# Nanobody variants against a Bradyrhizobium GIY-YIG nuclease family protein

The target was a GIY-YIG nuclease family protein from Bradyrhizobium.

Target sequence: MPPYHQRDLQRQSEVPGPLVYLISTDNPEFVKIGFTTRLEGRLKSLQTASHVEPTVHLTIPGTVSLERELHRRFEAARYNREWFRLTEEIKTFIAAEGRG

Starting nanobody, numbered sequentially along the chain: EVKLVESGGGLVQPGGSLRLSCAASGSLSSLYEVGWYRQTPGKQRDLVADITDYGDTDYGDSVKGRFTISRDNTKNTVYLQMNSLKPEDTAVYYCYGIDTIGTEYWGQGTQVTVSS

Predicted starting complex, target first:
């Protein structure tokens, strides 16, 4: 069957549903914590809005339930809607989940 | 099951305005994200605008500043206000939505034609 490695490169941004993401765009002080079933499309829309290639800090398999849990957990850092200040607490979370 | 029904498409002159509506069966609150894509023949669907249940919006680059997405929970409807229309905006416009577990729903599409 096709090599696992080749498929990973082509499909990583197209991993089918559902996942929660933490992504920064033009202002590195802020991170969007959101939900998507199509990461590639979300990255394109964020790049269009910001005119920069987004920085993907983390993706986690999960539904809106997980996304809302993270919004509650990091509520003190909320800037607006789905955008949060990229605090040390959030950076610690990103590092911990990324090791897994 | 959620059904999405678009309306408001049609023929409009360049520089004109048009308002698209997308009515959702059931409650809009069952959808995490709703929005609009458009497609011209032979091309993939391109994002026009979307809005989450938090009110966070995104726009395609070519429509930013001219189009506005909004959500009216009392009417269970999502709107796309399209101003300063250009011939390049001619396309089939699709309403879409994503529920809280990631199921995608798409409307049948409505034609928008910008032509003198």
């Amino acid at each position: 069957m096709p090599p696992y490695h080749q498929r990973d490169l082509q499909r990583q941004s197209e991993v089918p549903g559902p996942l929660v993401y933490l992504i920064s765009t033009d202002n590195p002080e802020f991170v969007k914590i959101g939900f998507t079933t199509r990461l590639e499309g979300r990255l394109k829309s964020l790049q269009t809005a910001s005119h920069v290639e987004p920085t993907v800090h983390l993706t986690i398999p999960g539904t809106v339930s997980l996304e809302r849990e993270l919004h509650r957990r990091f509520e003190a850092a909320r800037y607006n809607r789905e955008w949060f200040r990229l605090t040390e607490e959030i950076k610690t979370f990103i590092a911990a989940e990324g090791r897994g | 099951e959620v059904k999405l029904v678009e309306s408001g498409g049609g023929l409009v002159q360049p520089g004109g305005s048009l308002r698209l509506s997308c009515a959702a069966s059931g409650s809009l609150s069952s959808l995490y994200e709703v929005g609009w894509y458009r497609q011209t023949p032979g091309k993939q669907r391109d994002l026009v605008a979307d809005i989450t249940d938090y009110g966070d919006t995104d726009y395609g680059d070519s429509v930013k500043g001219r189009f506005t997405i909004s959500r009216d929970n009392t009417k269970n409807t999502v709107y796309l206000q399209m101003n300063s229309l250009k011939p390049e905006d001619t396309a089939v416009y699709y309403c879409y939505g994503i529920d809280t577990i990631g199921t995608e729903y798409w409307g049948q599409g409505t034609q928008v034609t910008v032509s003198s």

All structures and binding changes described here were computed, and none was observed experimentally.

## The CDR loops around target Phe35 and Glu82

Y32M, G55D and G102N in the binder weakened predicted binding, and the starting design remained the template. In CDR1, Tyr32 had rested against target Phe35 and Val64 and hydrogen bonded to Glu82, a bond methionine cannot reproduce. In CDR2, the Gly55 backbone had bonded to target Arg81, while Gly102 in CDR3 grazed Phe35 and Thr37. The variant could not be placed reliably, so its new contacts were unknown.

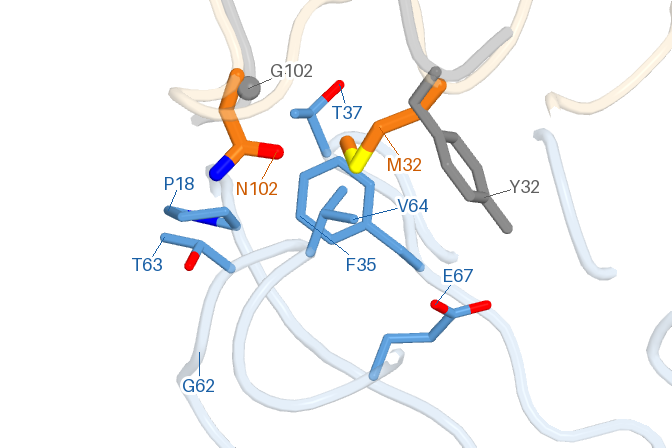
Y32M and G102N overlaid on the template's pose near target Phe35, Thr37 and Val64, with old side chains gray, new ones orange and target residues blue. Dashes in these pictures mark polar contacts in a single prediction; a bond that most other predictions lack is treated as absent in the text.

The combination Y32K, G55S and Y59R was a predicted setback, with no dependable binding geometry. Lysine offered a charge suited to target Glu82, but no ring to cover Phe35 and Val64. Serine may have restricted the binder's backbone at position 55, whereas Tyr59 in CDR2 had only brushed target Thr48.

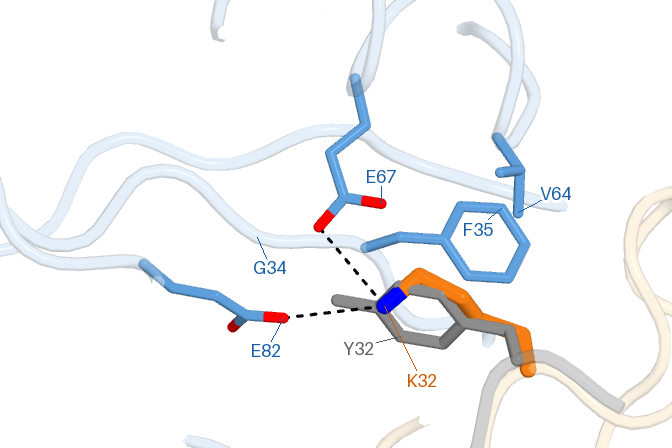
Y32K beside target Phe35, Val64, Glu67 and Glu82.

The D53Y, I98F and G102V variant was expected to bind less tightly than the template. It removed the salt bridge from Asp53 in CDR2 to target Arg68 and enlarged two CDR3 residues lying near target Phe35 and Thr37. Lost charge pairing or crowding could have contributed, but the uncertain placement did not distinguish them.

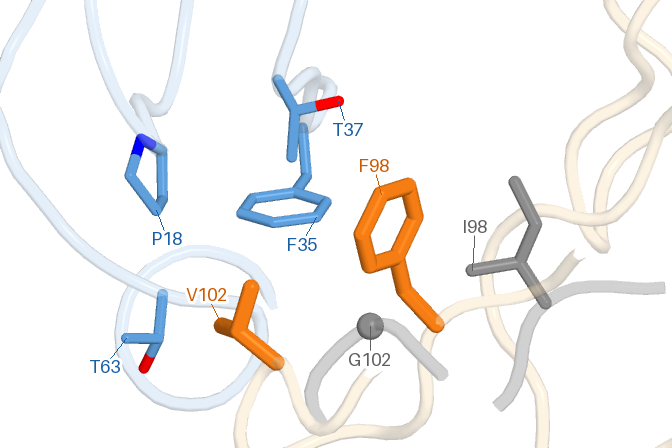
G102V and I98F near target Pro18, Phe35, Thr37 and Thr63.

Together, Y54W, D58E and I98H strengthened the modelled interaction, and this variant became the template. In CDR2, Tyr54 had hydrogen bonded to target Glu67 and His71. Trp54 kept the Glu67 bond and laid its larger ring against His71, Arg78 and Glu82. Glu58, also in CDR2, preserved aspartate's salt bridge to target Arg42 and, with its longer reach, added one to Lys32. His98 settled onto target Phe35 and Thr37, which isoleucine had hardly reached, plausibly because a polar ring suits an aromatic and hydroxyl pair. Elsewhere, binder Ile101 gained contact with target Thr63, and binder Thr52 lost its packing with Glu82. No mutation could be credited individually.

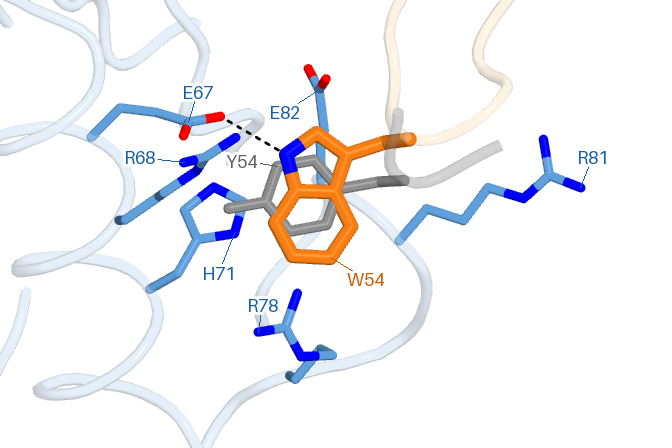
Y54W among target Glu67, His71, Arg78, Arg81 and Glu82.

## The helices bearing target Arg42 and Val64

E33R, T100K and I101V in the binder greatly weakened predicted binding. Glu33 in CDR1 had formed a salt bridge with target Arg42, and arginine reversed that charge. In CDR3, Thr100 had held target Val64 through packing and a backbone hydrogen bond, and Ile101 had leaned on Thr63. Lysine could in principle keep the backbone bond, and valine shortened the reach toward Thr63. Without a reliable model of the complex, the cause remained open.

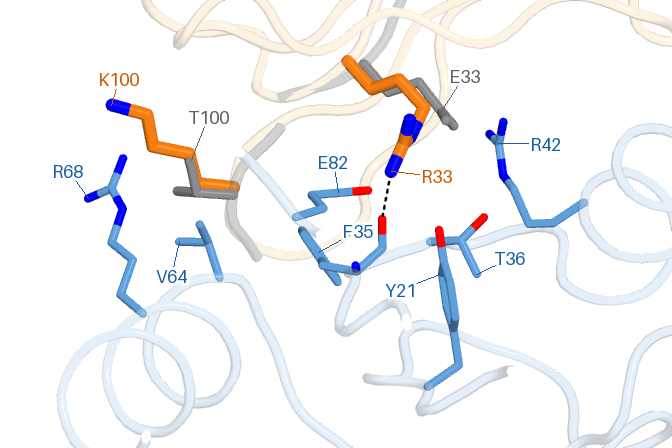
T100K and E33R near target Phe35, Arg42, Val64 and Arg68.

The set Y32Q, D56Y and Y59F was a large predicted setback and left the binding mode unresolved. Glutamine could still donate hydrogen bonds to target Glu67 and Glu82, as Tyr32 did in this template, but lacked its aromatic surface. D56Y in CDR2 removed the charge that paired with target Lys32 and Arg81, and any relief of repulsion from Glu82 did not rescue the variant. Y59F altered a marginal contact.

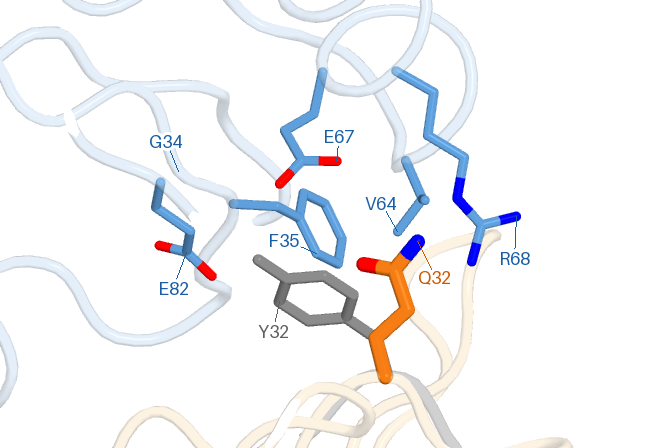
Y32Q overlaid on the template's pose beside target Phe35, Val64, Glu67 and Glu82.

The variant carrying Y32I, E33K and E58P was expected to bind far less tightly than the template. Isoleucine kept hydrophobic character at binder position 32 but could not bond to the target's glutamates. The other mutations removed acidic partners of target Arg42, and proline may also have distorted the binder's backbone. No trustworthy contacts emerged to test these ideas.

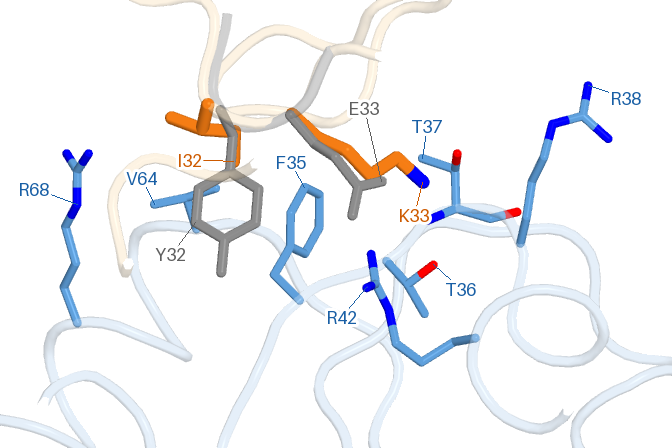
Y32I and E33K overlaid on the template's pose near target Phe35, Arg42 and Val64.

D50Y, G55D and E58N sharply weakened the modelled interaction, leaving the binder's position uncertain. Asp50 in CDR2 and Glu58 had both formed salt bridges with target Arg42, and neither replacement was charged. Tyrosine also added considerable bulk there, while aspartate may have disfavored the backbone shape with which binder Gly55 met target Arg81.

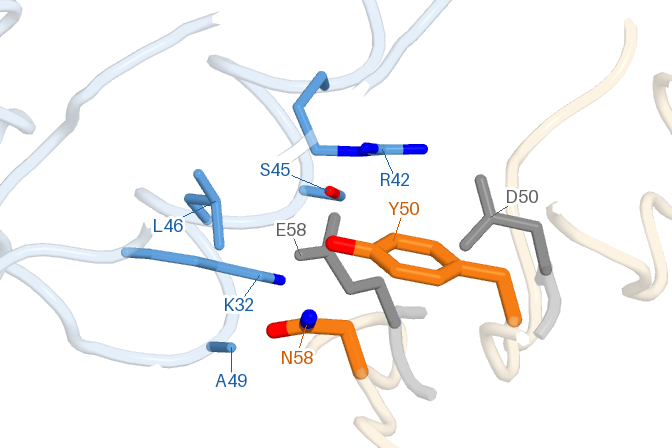
E58N and D50Y near target Lys32, Arg42 and Ser45.

G55S, E58D and T100E in the binder greatly reduced predicted binding. The return to aspartate shortened the side chain that had reached target Lys32, and glutamate placed a negative charge beside hydrophobic target Val64. Binder Gly55 was again replaced. The variant lacked a credible bound arrangement, so these remained possible causes only.

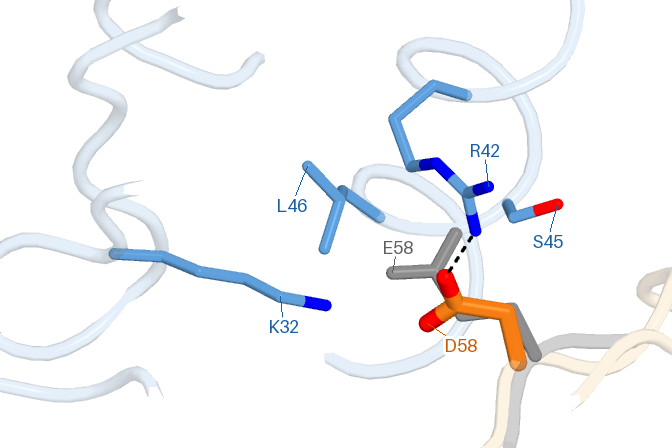
E58D beside target Lys32, Arg42, Ser45 and Leu46.

The combination Y32M, E58D and D99V was another major predicted setback, also without a reliable placement. It gave up the ring and hydroxyl of binder Tyr32 along with the reach of Glu58. Asp99 in CDR3 had only skimmed target Phe35, so its contacts said little about the effect of valine.

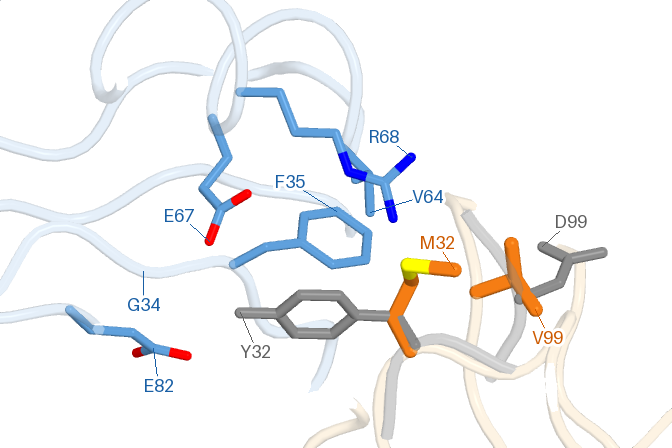
Y32M and D99V overlaid on the template's pose near target Phe35, Val64 and Glu82.

The E33R, E58G and T100K variant was expected to bind far more tightly, and it became the template. Arg33 gave up glutamate's salt bridge but lay along target Arg42, despite their like charges, and hydrogen bonded to the backbone of Phe35. Gly58 lost the bridges to target Lys32 and Arg42 and merely grazed Ser45. Lys100 kept threonine's packing and backbone bond with target Val64. Binder Leu47, Tyr59 and His98 gained contacts with target Gly41, Thr48 and Thr36, respectively, while the Asp53 bridge to target Arg68 and the Trp54 bond to target Glu67 disappeared.

E33R and T100K had fared very poorly alongside I101V, so their effect depended on context. Removing the side chain at position 58 may have let the binder sit closer to the Arg42 helix, or keeping Ile101 may have mattered. The variants did not separate these explanations.

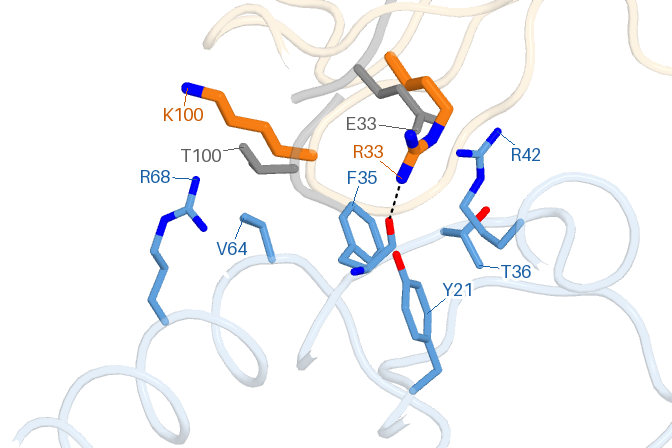
T100K and E33R near target Phe35, Arg42, Val64 and Arg68.

## The CDR1 and CDR3 face on the target's Phe35 strand

Y32D, D99N and G102H markedly weakened the modelled interaction. Aspartate removed the ring covering target Phe35 and Val64 and introduced a negative charge near Glu67 and Glu82, where repulsion was plausible. Histidine added bulk where binder Gly102 had skirted target Pro18, Phe35 and Thr37, and D99N neutralized a peripheral residue. The new contacts could not be determined.

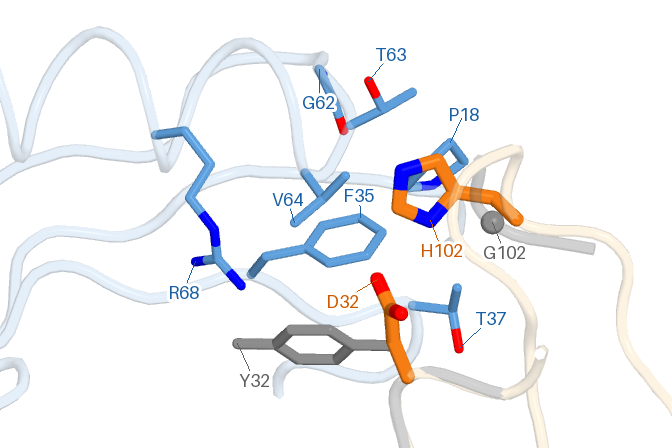
G102H and Y32D overlaid on the template's pose near target Pro18, Phe35, Thr37 and Val64.

Y32S, W54A and D56Y in the binder greatly weakened predicted binding and yielded no dependable complex. Serine kept a hydroxyl at position 32 but probably lacked tyrosine's reach. Alanine removed the ring that had lain against target Arg81 and Glu82, and tyrosine eliminated the salt bridge from binder Asp56 to target Lys32.

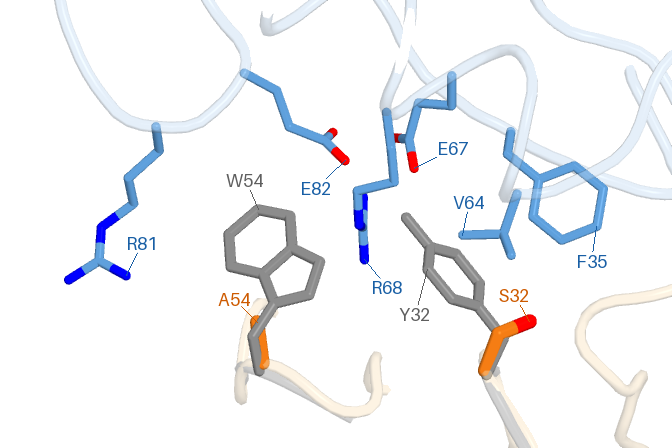
Y32S and W54A overlaid on the template's pose near target Phe35, Val64, Arg81 and Glu82.

The set R33K, D50G and D99Y was a large predicted setback, with an uncertain binding mode. Lysine retained the charge of binder Arg33 but not its flat guanidinium group, which may have suited the contacts with target Arg42 and the Phe35 backbone. D50G removed the binder's remaining salt bridge to Arg42, possibly leaving neighboring positive charges uncompensated. D99Y added bulk near target Phe35.

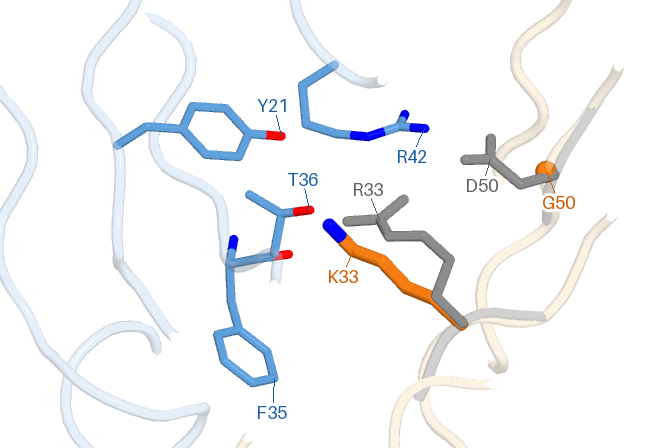
R33K and D50G overlaid on the template's pose near target Tyr21, Phe35 and Arg42.

The variant with R33H, D50S and D99N was expected to bind much less tightly than the template and could not be positioned reliably. Histidine may have been too short to reach the backbone of target Phe35, and serine could not pair charges with Arg42. Because binder positions 33, 50 and 99 again changed together, their contributions remained entangled.

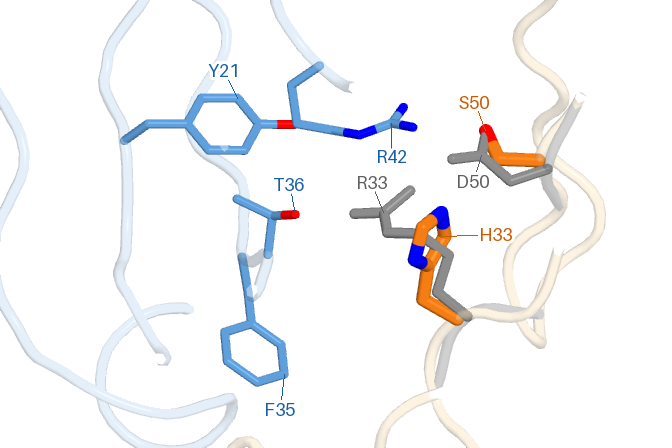
R33H and D50S overlaid on the template's pose near target Phe35, Thr36 and Arg42.

Y32K, Y59A and G102Q strongly weakened the modelled interaction, again leaving the geometry unresolved. Lysine removed the aromatic contact with target Phe35 and Val64, and glutamine may have crowded the space near Pro18 and Thr37. Binder Tyr59 had bonded to target Thr48 through backbone, so that contact did not readily explain any cost of alanine.

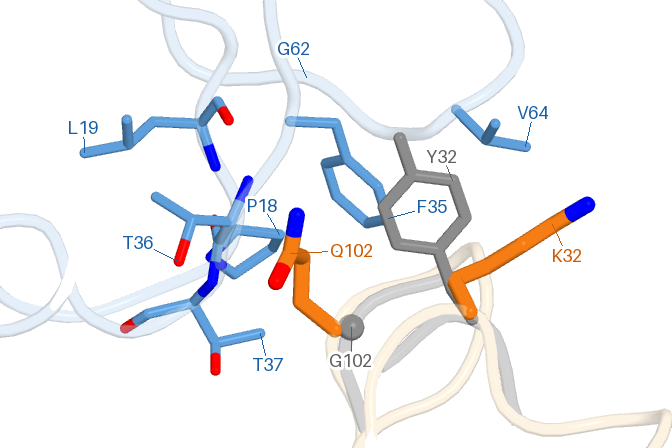
Y32K and G102Q overlaid on the template's pose near target Pro18, Phe35, Thr37 and Val64.

## The interface as a whole

The best design carried E33R, Y54W, D58G, I98H and T100K relative to the start. It had a confidently modelled interface and was predicted to bind far better than the starting nanobody.

Final sequence: EVKLVESGGGLVQPGGSLRLSCAASGSLSSLYRVGWYRQTPGKQRDLVADITDWGDTGYGDSVKGRFTISRDNTKNTVYLQMNSLKPEDTAVYYCYGHDKIGTEYWGQGTQVTVSS

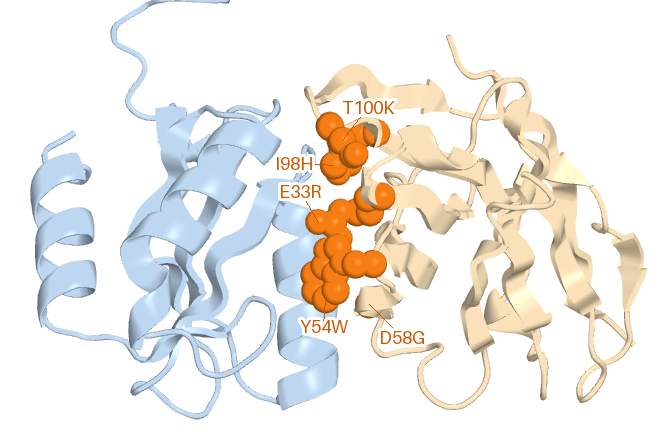
The final complex, with the target pale blue, the binder pale orange and side chains that differ from the start as orange spheres.

The predictions favored a binder that covered the target's Phe35 strand and the adjoining helices. At binder position 32 they favored tyrosine, with a ring for target Phe35 and Val64 and a hydroxyl for Glu67 and Glu82. His98 supplied a polar ring along target residues 35 to 37, Trp54 a broad surface against Arg81 and Glu82, and position 100 a backbone bond to Val64. Around target Arg42, the preferred combination was Arg33, acidic Asp50 and glycine at position 58. Binder Asp56, Asp46 and Glu104 provided acidic partners for target Lys32, Lys44 and Arg38, and binder Tyr37, Tyr96 and Trp106 also lay against Arg38, although only Asp56 among these was varied.

The predictions argued against replacing binder Tyr32, neutralizing Asp50 or Asp56, altering Asp99, or adding side chains at Gly55 and Gly102. Every variant that did so fared worse, but each carried other mutations, so these preferences were inferences. Preserving every salt bridge was not required, since the best design gave up several and gained backbone hydrogen bonds and packing.